Biochemist: The target is placenta associated 8, tandem duplicate 1, from Percomorphaceae, possibly a single domain of it.

Target sequence: MAVTNQPGRYEPSDFQTGLCDCCEDFRTCCYGFFCFPCLGCSIASDMDECCLCGTGMPIRSVYRTRYNIRGSLCQDYLTAGCFPICATCQLKRDIDRRKEQGIF

Starting nanobody sequence: QVQLQESGGGLVQAGGSLRLSCAASGRTDSILIMAWFRQTPGKEREFVAAISRSSGETLYADSVKGRLTISRGNAKNTVSLQMNVLKPDDTAVYYCAAAAIEDHEPHVYWGQGTQVTVSS

Structure prediction before any mutation:
Amino acid sequence: MAVTNQPGRYEPSDFQTGLCDCCEDFRTCCYGFFCFPCLGCSIASDMDECCLCGTGMPIRSVYRTRYNIRGSLCQDYLTAGCFPICATCQLKRDIDRRKEQGIF
Amino acid sequence: QVQLQESGGGLVQAGGSLRLSCAASGRTDSILIMAWFRQTPGKEREFVAAISRSSGETLYADSVKGRLTISRGNAKNTVSLQMNVLKPDDTAVYYCAAAAIEDHEPHVYWGQGTQVTVSS
Repeated sequence: MAVTNQPGRYEPSDFQTGLCDCCEDFRTCCYGFFCFPCLGCSIASDMDECCLCGTGMPIRSVYRTRYNIRGSLCQDYLTAGCFPICATCQLKRDIDRRKEQGIF
Repeated sequence: QVQLQESGGGLVQAGGSLRLSCAASGRTDSILIMAWFRQTPGKEREFVAAISRSSGETLYADSVKGRLTISRGNAKNTVSLQMNVLKPDDTAVYYCAAAAIEDHEPHVYWGQGTQVTVSS
């Protein structure tokens, strides 16, 4: 039986970087443009998901709910659909920061 | 919408140096990243180096770290690749690339490439 973190362990918060803060992590931004599938696979690996599941609305909505990040499914859908590189980079930046903070 | 022109390629002996240059023209205000890739026949294009247009922050492939240096030129839409201590393995066609967002769409533009040949 797998043991996972309990729901509600995290305080309400926001993504730690802005949607289009590409300068915040140049490496992530470069992966977003030059190898978008690589960025997706990196996120999927971090989240223990299939390599193909690391981009788009589903992984974003799961991440927000898991870490109690404010937003909505409608916002996730529009953000991931209209700004896929920015949304995916924002997600990866947030994961990396949570790893550094010891709360991932 | 963005045109890239590479220059500076040629033949050089192992251990030598070469400076590549790339100039962007057209709708260059949308460019966020300029980069160099290289390709040998029968292989996929390999990332070499990238530089942020706005911050000047750089990123290098491990295979070229310490030997190649990307920098912005005098014009903000020009980049250079200083290549030192060249090895025969560095022989390839070097491509300039530009990553941009135009009307909410990501685009990657490629130059025609410049041949670098390193003789032993």

Structural biologist: Every structure and every effect on binding here is predicted by a model, not measured.

Biochemist: Numbering each chain sequentially, what does H107E in the nanobody's CDR3 do?

Structural biologist: Computed binding is essentially unchanged, so the parent stays. Histidine and glutamate both only graze the target's F33, probably too lightly for the new charge to matter.

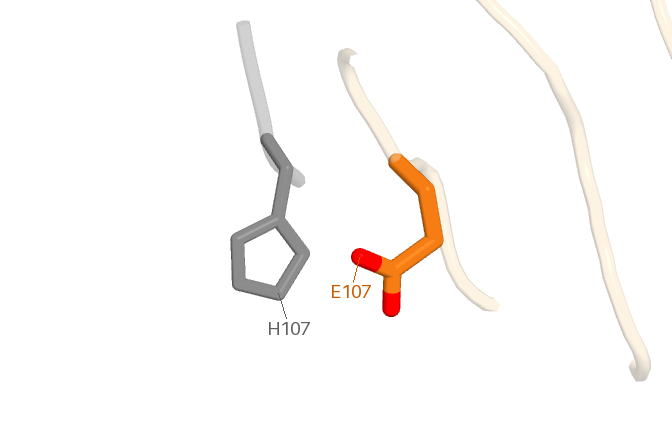
H107E has no target residue near enough to draw; close-ups show old side chains in gray, new ones in orange and target residues in blue. Here and below, any dashes link polar atoms that lie close in one sampled model; the text goes by what most predictions agree on, which may be fewer bonds.

Biochemist: What about S52G, E57Y and T58N together in CDR2?

Structural biologist: The calculation disfavors them. In the parent, S52 and E57 rest against the target's F26, and T58 brushes it. The candidate has no reliable placement, so I can't say which mutation is responsible.

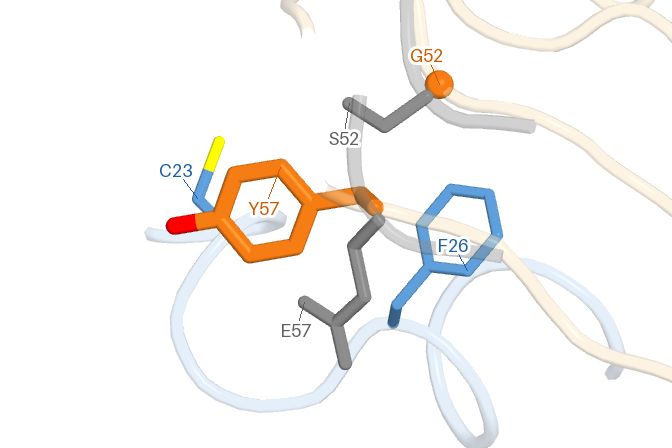
E57Y and S52G with target C23 and F26.

Biochemist: And H104L in CDR3?

Structural biologist: It is predicted to be tolerated, without displacing the parent. Histidine skims the target's C82 and F83, while leucine settles against F83. The binder's L32 and I101 also reach target C23 and C22, respectively, yet the added contact brings no clear benefit.

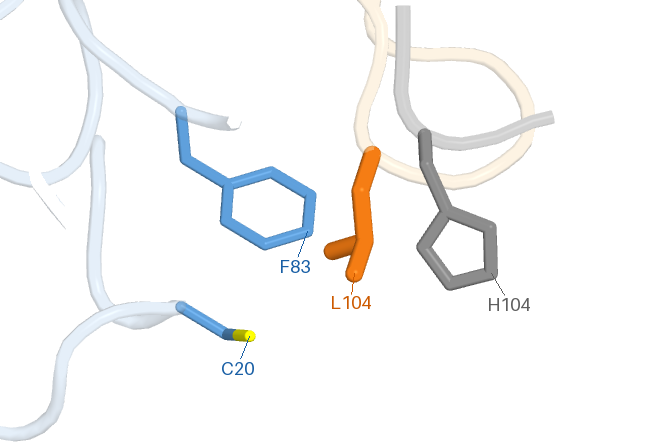
H104L with target C20 and F83, the old binder overlaid on the new pose.

Biochemist: How does V108W, also in CDR3, fare?

Structural biologist: Computed binding falls steeply. Valine lies against the target's F33 and F34, and with tryptophan the model finds no convincing pose. I infer that the space beside those rings is too tight for an indole.

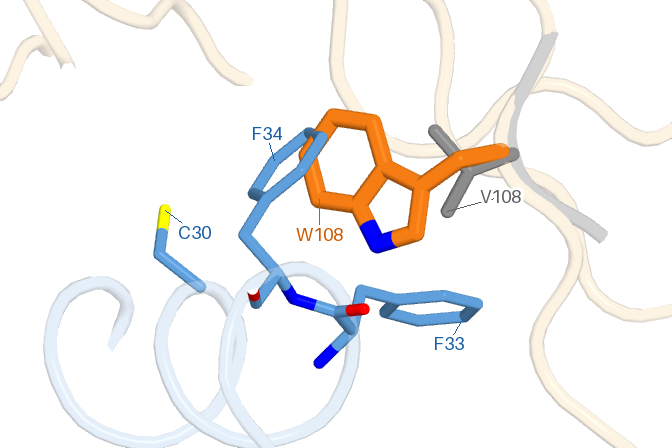
V108W with target C30, F33 and F34, the candidate overlaid on the parent's pose.

Biochemist: Suppose we combine S52R and L59D in CDR2 with A100V in CDR3?

Structural biologist: That is a large predicted loss. The parent's L59 covers target F26, R27 and C30, S52 meets F26, and A100 hardly reaches F33. Putting charges against a mostly nonpolar surface could be costly, but the pose is uncertain and the mutations can't be separated.

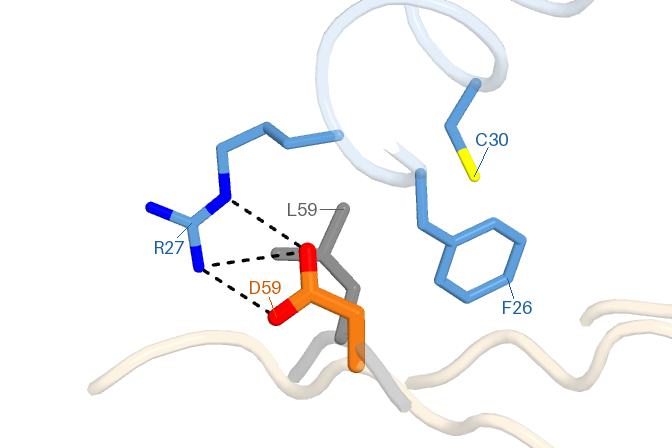
L59D with target F26, R27 and C30.

Biochemist: What of I33T in CDR1, with S52T and L59F?

Structural biologist: They are expected to hurt badly. The binder's I33 normally nestles among target F26, C29, C30 and F34, and the smaller, polar threonine may fill that site poorly. The other mutations also alter residues touching F26, though, and there is no dependable pose to inspect.

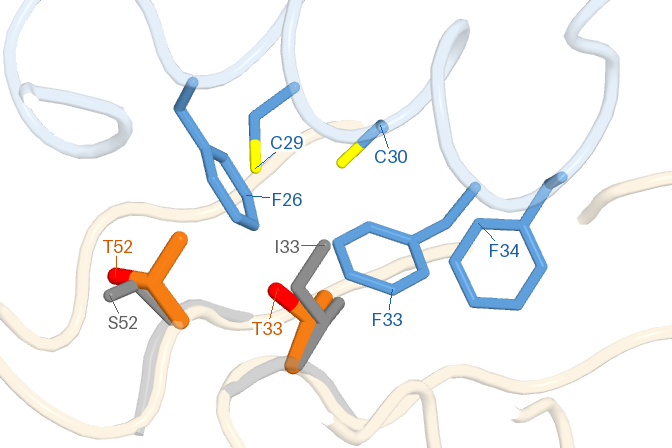
I33T and S52T with target F26, C29, C30, F33 and F34, the candidate overlaid on the parent's pose.

Biochemist: And S54A with L59M, both in CDR2?

Structural biologist: The calculation is roughly indifferent, and the parent is retained. Position 54 loses a faint touch on target C23. Methionine holds on to R27 and C30, although it and the binder's A50 let go of F26. A long, flexible nonpolar side chain seems an adequate substitute for leucine.

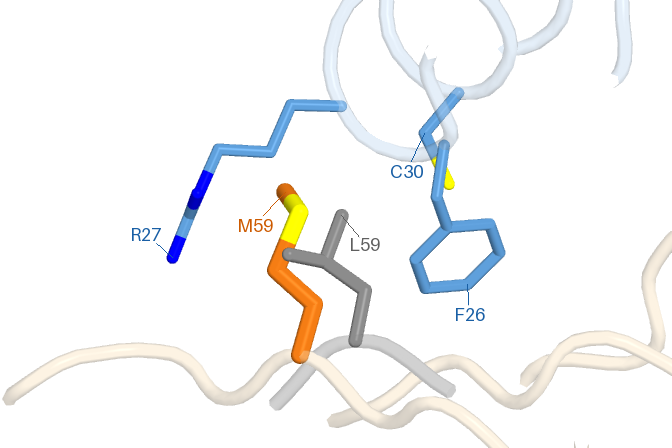
L59M with target F26, R27 and C30.

Biochemist: What happens with T58A in CDR2 and P106A in CDR3?

Structural biologist: Computed binding rises sharply, and this becomes the parent. Position 58 still grazes target F26, and 106 still sits against F33 and I85. The changes lie elsewhere: the binder's I101 gains C20 and C22, and H104 gains C20, while L32 leaves F33 and A50 leaves F26. Removing proline's backbone constraint may let CDR3 settle differently, but neither mutation is tested alone.

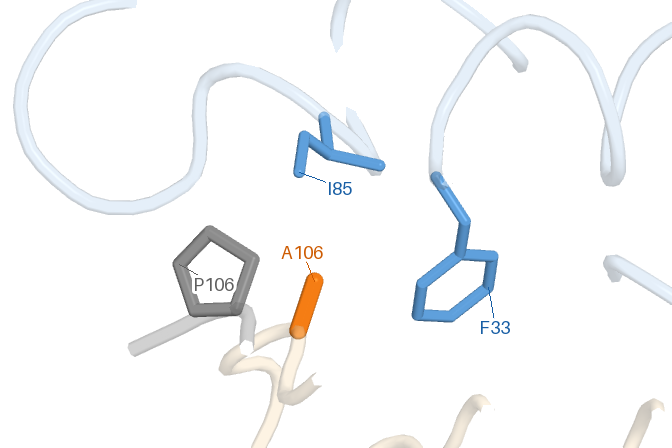
P106A with target F33 and I85.

Biochemist: On that parent, what do L32Y and I33L do in CDR1?

Structural biologist: The pair is predicted to be damaging. Tyrosine keeps target C22 and adds C23, but leucine at 33 gives up C29, and the binder's A99 loses F34. Isoleucine's branching may fit this site better, though the tyrosine could also be responsible.

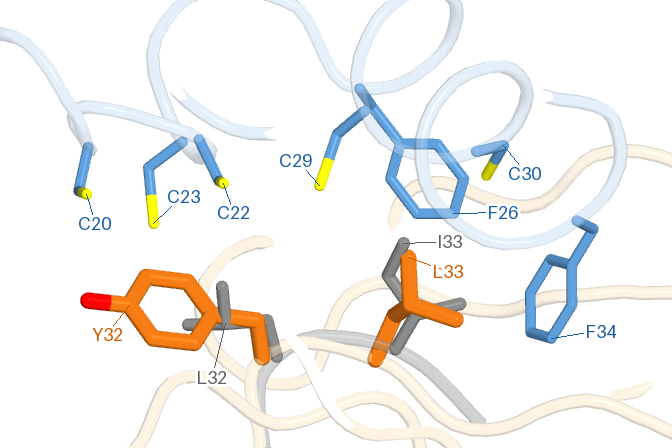
I33L and L32Y with target C22, C23, F26, C29, C30 and F34.

Biochemist: How about I101V in CDR3?

Structural biologist: Computed binding goes down. Isoleucine spans target C20, C22, F33 and C86, whereas valine no longer reaches C22. One carbon fewer probably leaves this nonpolar patch less well filled.

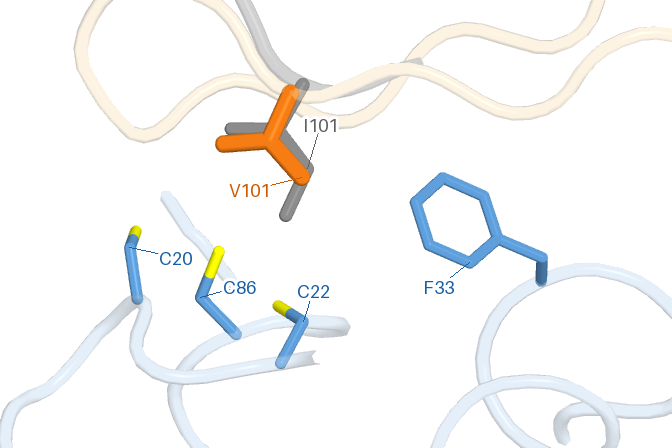
I101V with target C20, C22, F33 and C86.

Biochemist: And H104R?

Structural biologist: A predicted gain, which is carried forward. Arginine lies against target C20 and F83 just as histidine does, so the contacts don't explain it. Its long stem may cover them while leaving the charge exposed to water.

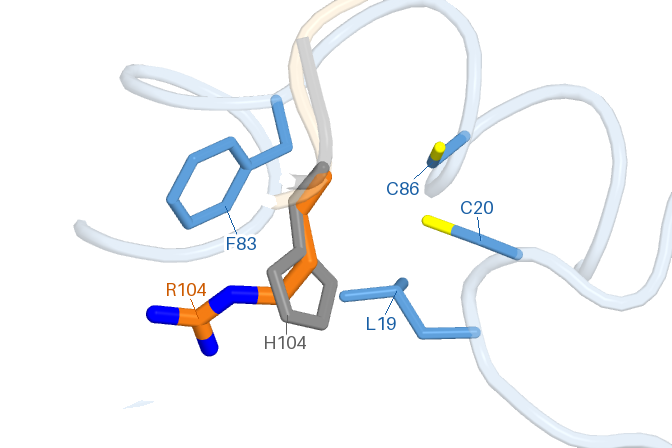
H104R with target L19, C20, F83 and C86.

Biochemist: What does E57K do in CDR2?

Structural biologist: It is strongly disfavored by the calculation. Lysine touches target F26 as glutamate does, but the binder's I101 loses C86. The charge reversal may be unwelcome near the target's R27, although no direct contact supports that.

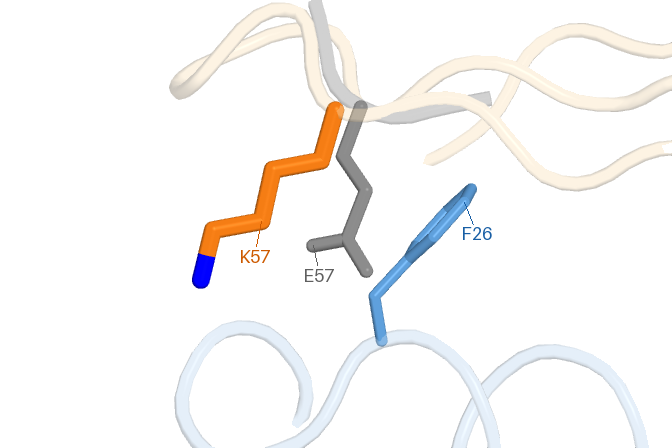
E57K with target F26.

Biochemist: And S52D and L59F, along with D103V in CDR3?

Structural biologist: Computed binding drops a long way. Aspartate stays on target F26, and position 103 remains at the fringe of F83. Position 59 trades C30 for F26 and R27, and the binder's I101 again loses C86. A charge against F26 or a rigid ring at 59 could each be the cause.

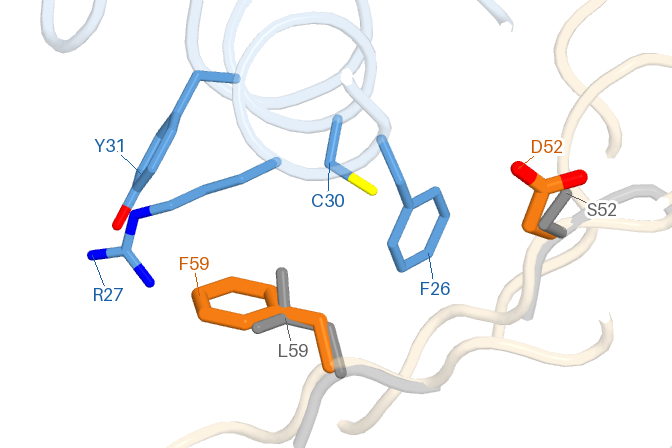
L59F and S52D with target F26, R27, C30 and Y31.

Biochemist: What comes of L32I in CDR1, with A100L and E105I in CDR3?

Structural biologist: They are predicted to be advantageous, making a new parent. Isoleucine at 32 keeps target C22 and adds F33, while position 100 still only skims F33. Position 105 stays on F83, now offering the ring a hydrocarbon instead of a carboxylate. Better nonpolar packing is plausible, but the credit belongs to the set.

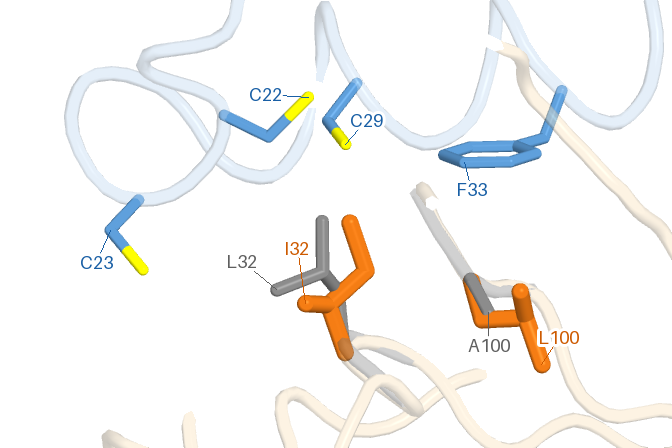
L32I and A100L with target C22, C23, C29 and F33.

Biochemist: How do S52L, L100W and A106I fare together?

Structural biologist: The predicted loss is severe. The parent has small residues at 52, against target F26, and at 106, against F33 and I85, with L100 at the edge of F33. All the replacements are bulkier, so crowding is possible, but the model can't place this candidate with confidence.

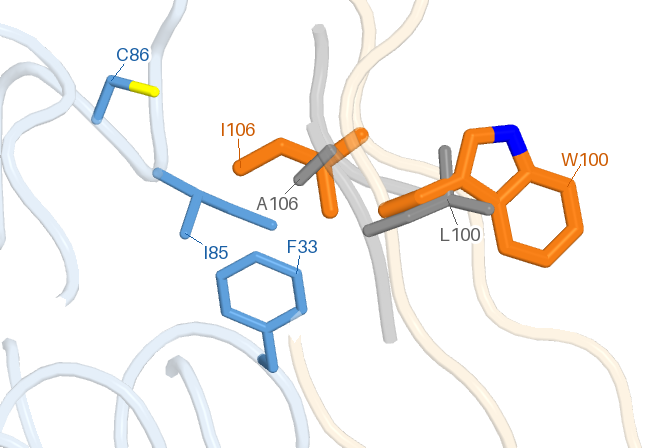
A106I and L100W with target F33, I85 and C86.

Biochemist: And L59V alone?

Structural biologist: It is expected to hurt. Valine retains target F26 and R27 but falls short of C30. The tolerated methionine keeps C30, which suggests that reaching it matters.

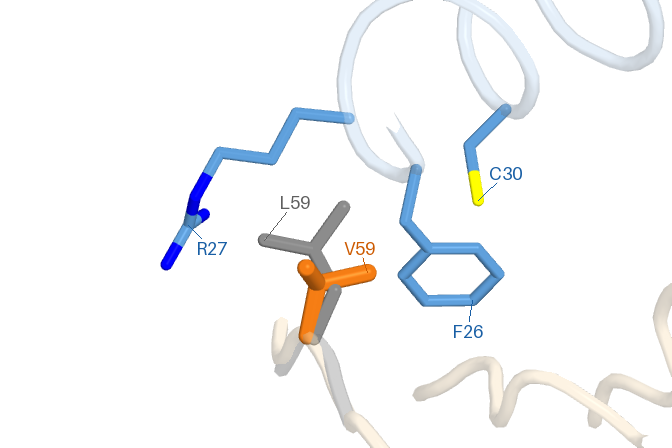
L59V with target F26, R27 and C30.

Biochemist: What about A106L?

Structural biologist: The calculation weighs heavily against it. Leucine still meets target F33 and I85, but the binder's I101 comes away from C20 and C86. The extra bulk probably props CDR3 off the surface.

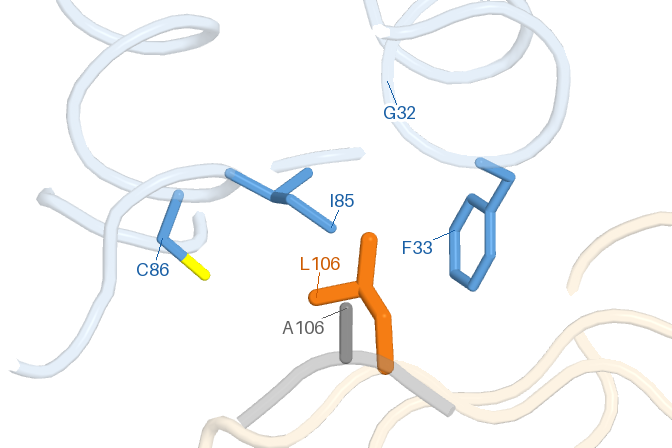
A106L with target G32, F33, I85 and C86.

Biochemist: And I32T with R104T?

Structural biologist: Computed binding declines. Threonine at 32 loses target C22 and only brushes F33. At 104, it keeps L19, C20 and F83, which arginine touches in this parent, and adds C86. That points toward position 32, though losing arginine may also contribute.

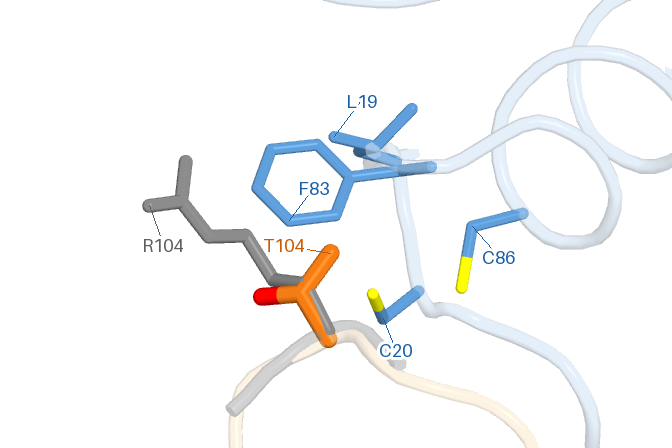
R104T with target L19, C20, F83 and C86.

Biochemist: What do L59G, A106L and H107F do together?

Structural biologist: They are predicted to be very damaging, and no trustworthy pose emerges. Glycine removes the side chain covering target F26, R27 and C30, and A106L is already strongly disfavored alone. Any effect of replacing H107, on the margin of F33, is hidden.

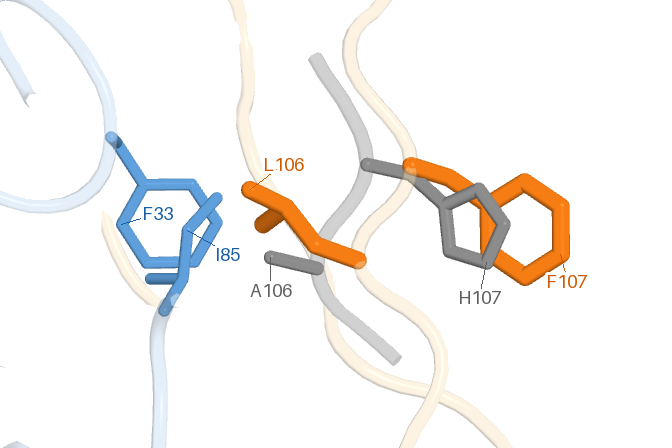
A106L and H107F with target F33 and I85, the candidate overlaid on the parent's pose.

Biochemist: Which design is best overall?

Structural biologist: The one carrying L32I, T58A, A100L, H104R, E105I and P106A. Its computed binding is far above the starting design's, and its interface is confidently modelled.

Final sequence: QVQLQESGGGLVQAGGSLRLSCAASGRTDSIIIMAWFRQTPGKEREFVAAISRSSGEALYADSVKGRLTISRGNAKNTVSLQMNVLKPDDTAVYYCAAALIEDRIAHVYWGQGTQVTVSS

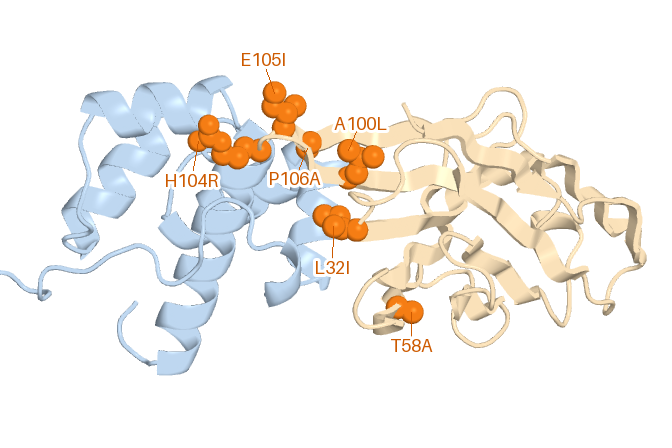
The final complex, with the target pale blue, the binder pale orange and side chains that differ from the start as orange spheres.

Biochemist: So what does this target want from a binder?

Structural biologist: The predictions favor closely fitted nonpolar side chains around its helical phenylalanines and cysteines. The binder's I33 sits centrally, against F26, C29, C30, F33 and F34, with I32 covering C22 and F33. Binder A35, F37, A97, A99 and V108 surround the target's F34.

In CDR3, they favor isoleucine at 101 against target C20, F33 and C86, and a small residue at 106 beside F33 and I85. Arginine is preferred to histidine at 104, along the loop residues L19, C20 and F83, and isoleucine at 105 on F83 belongs to a favored combination. In CDR2, they favor keeping S52 and E57 against F26, with leucine or methionine at 59 reaching C30.

They argue against bulk at 106 or 108, shortening 59 or 101 to valine, and lysine at 57. Replacing S52 or I33, or putting threonine at 32, also looks risky, although that evidence comes only from combined mutations.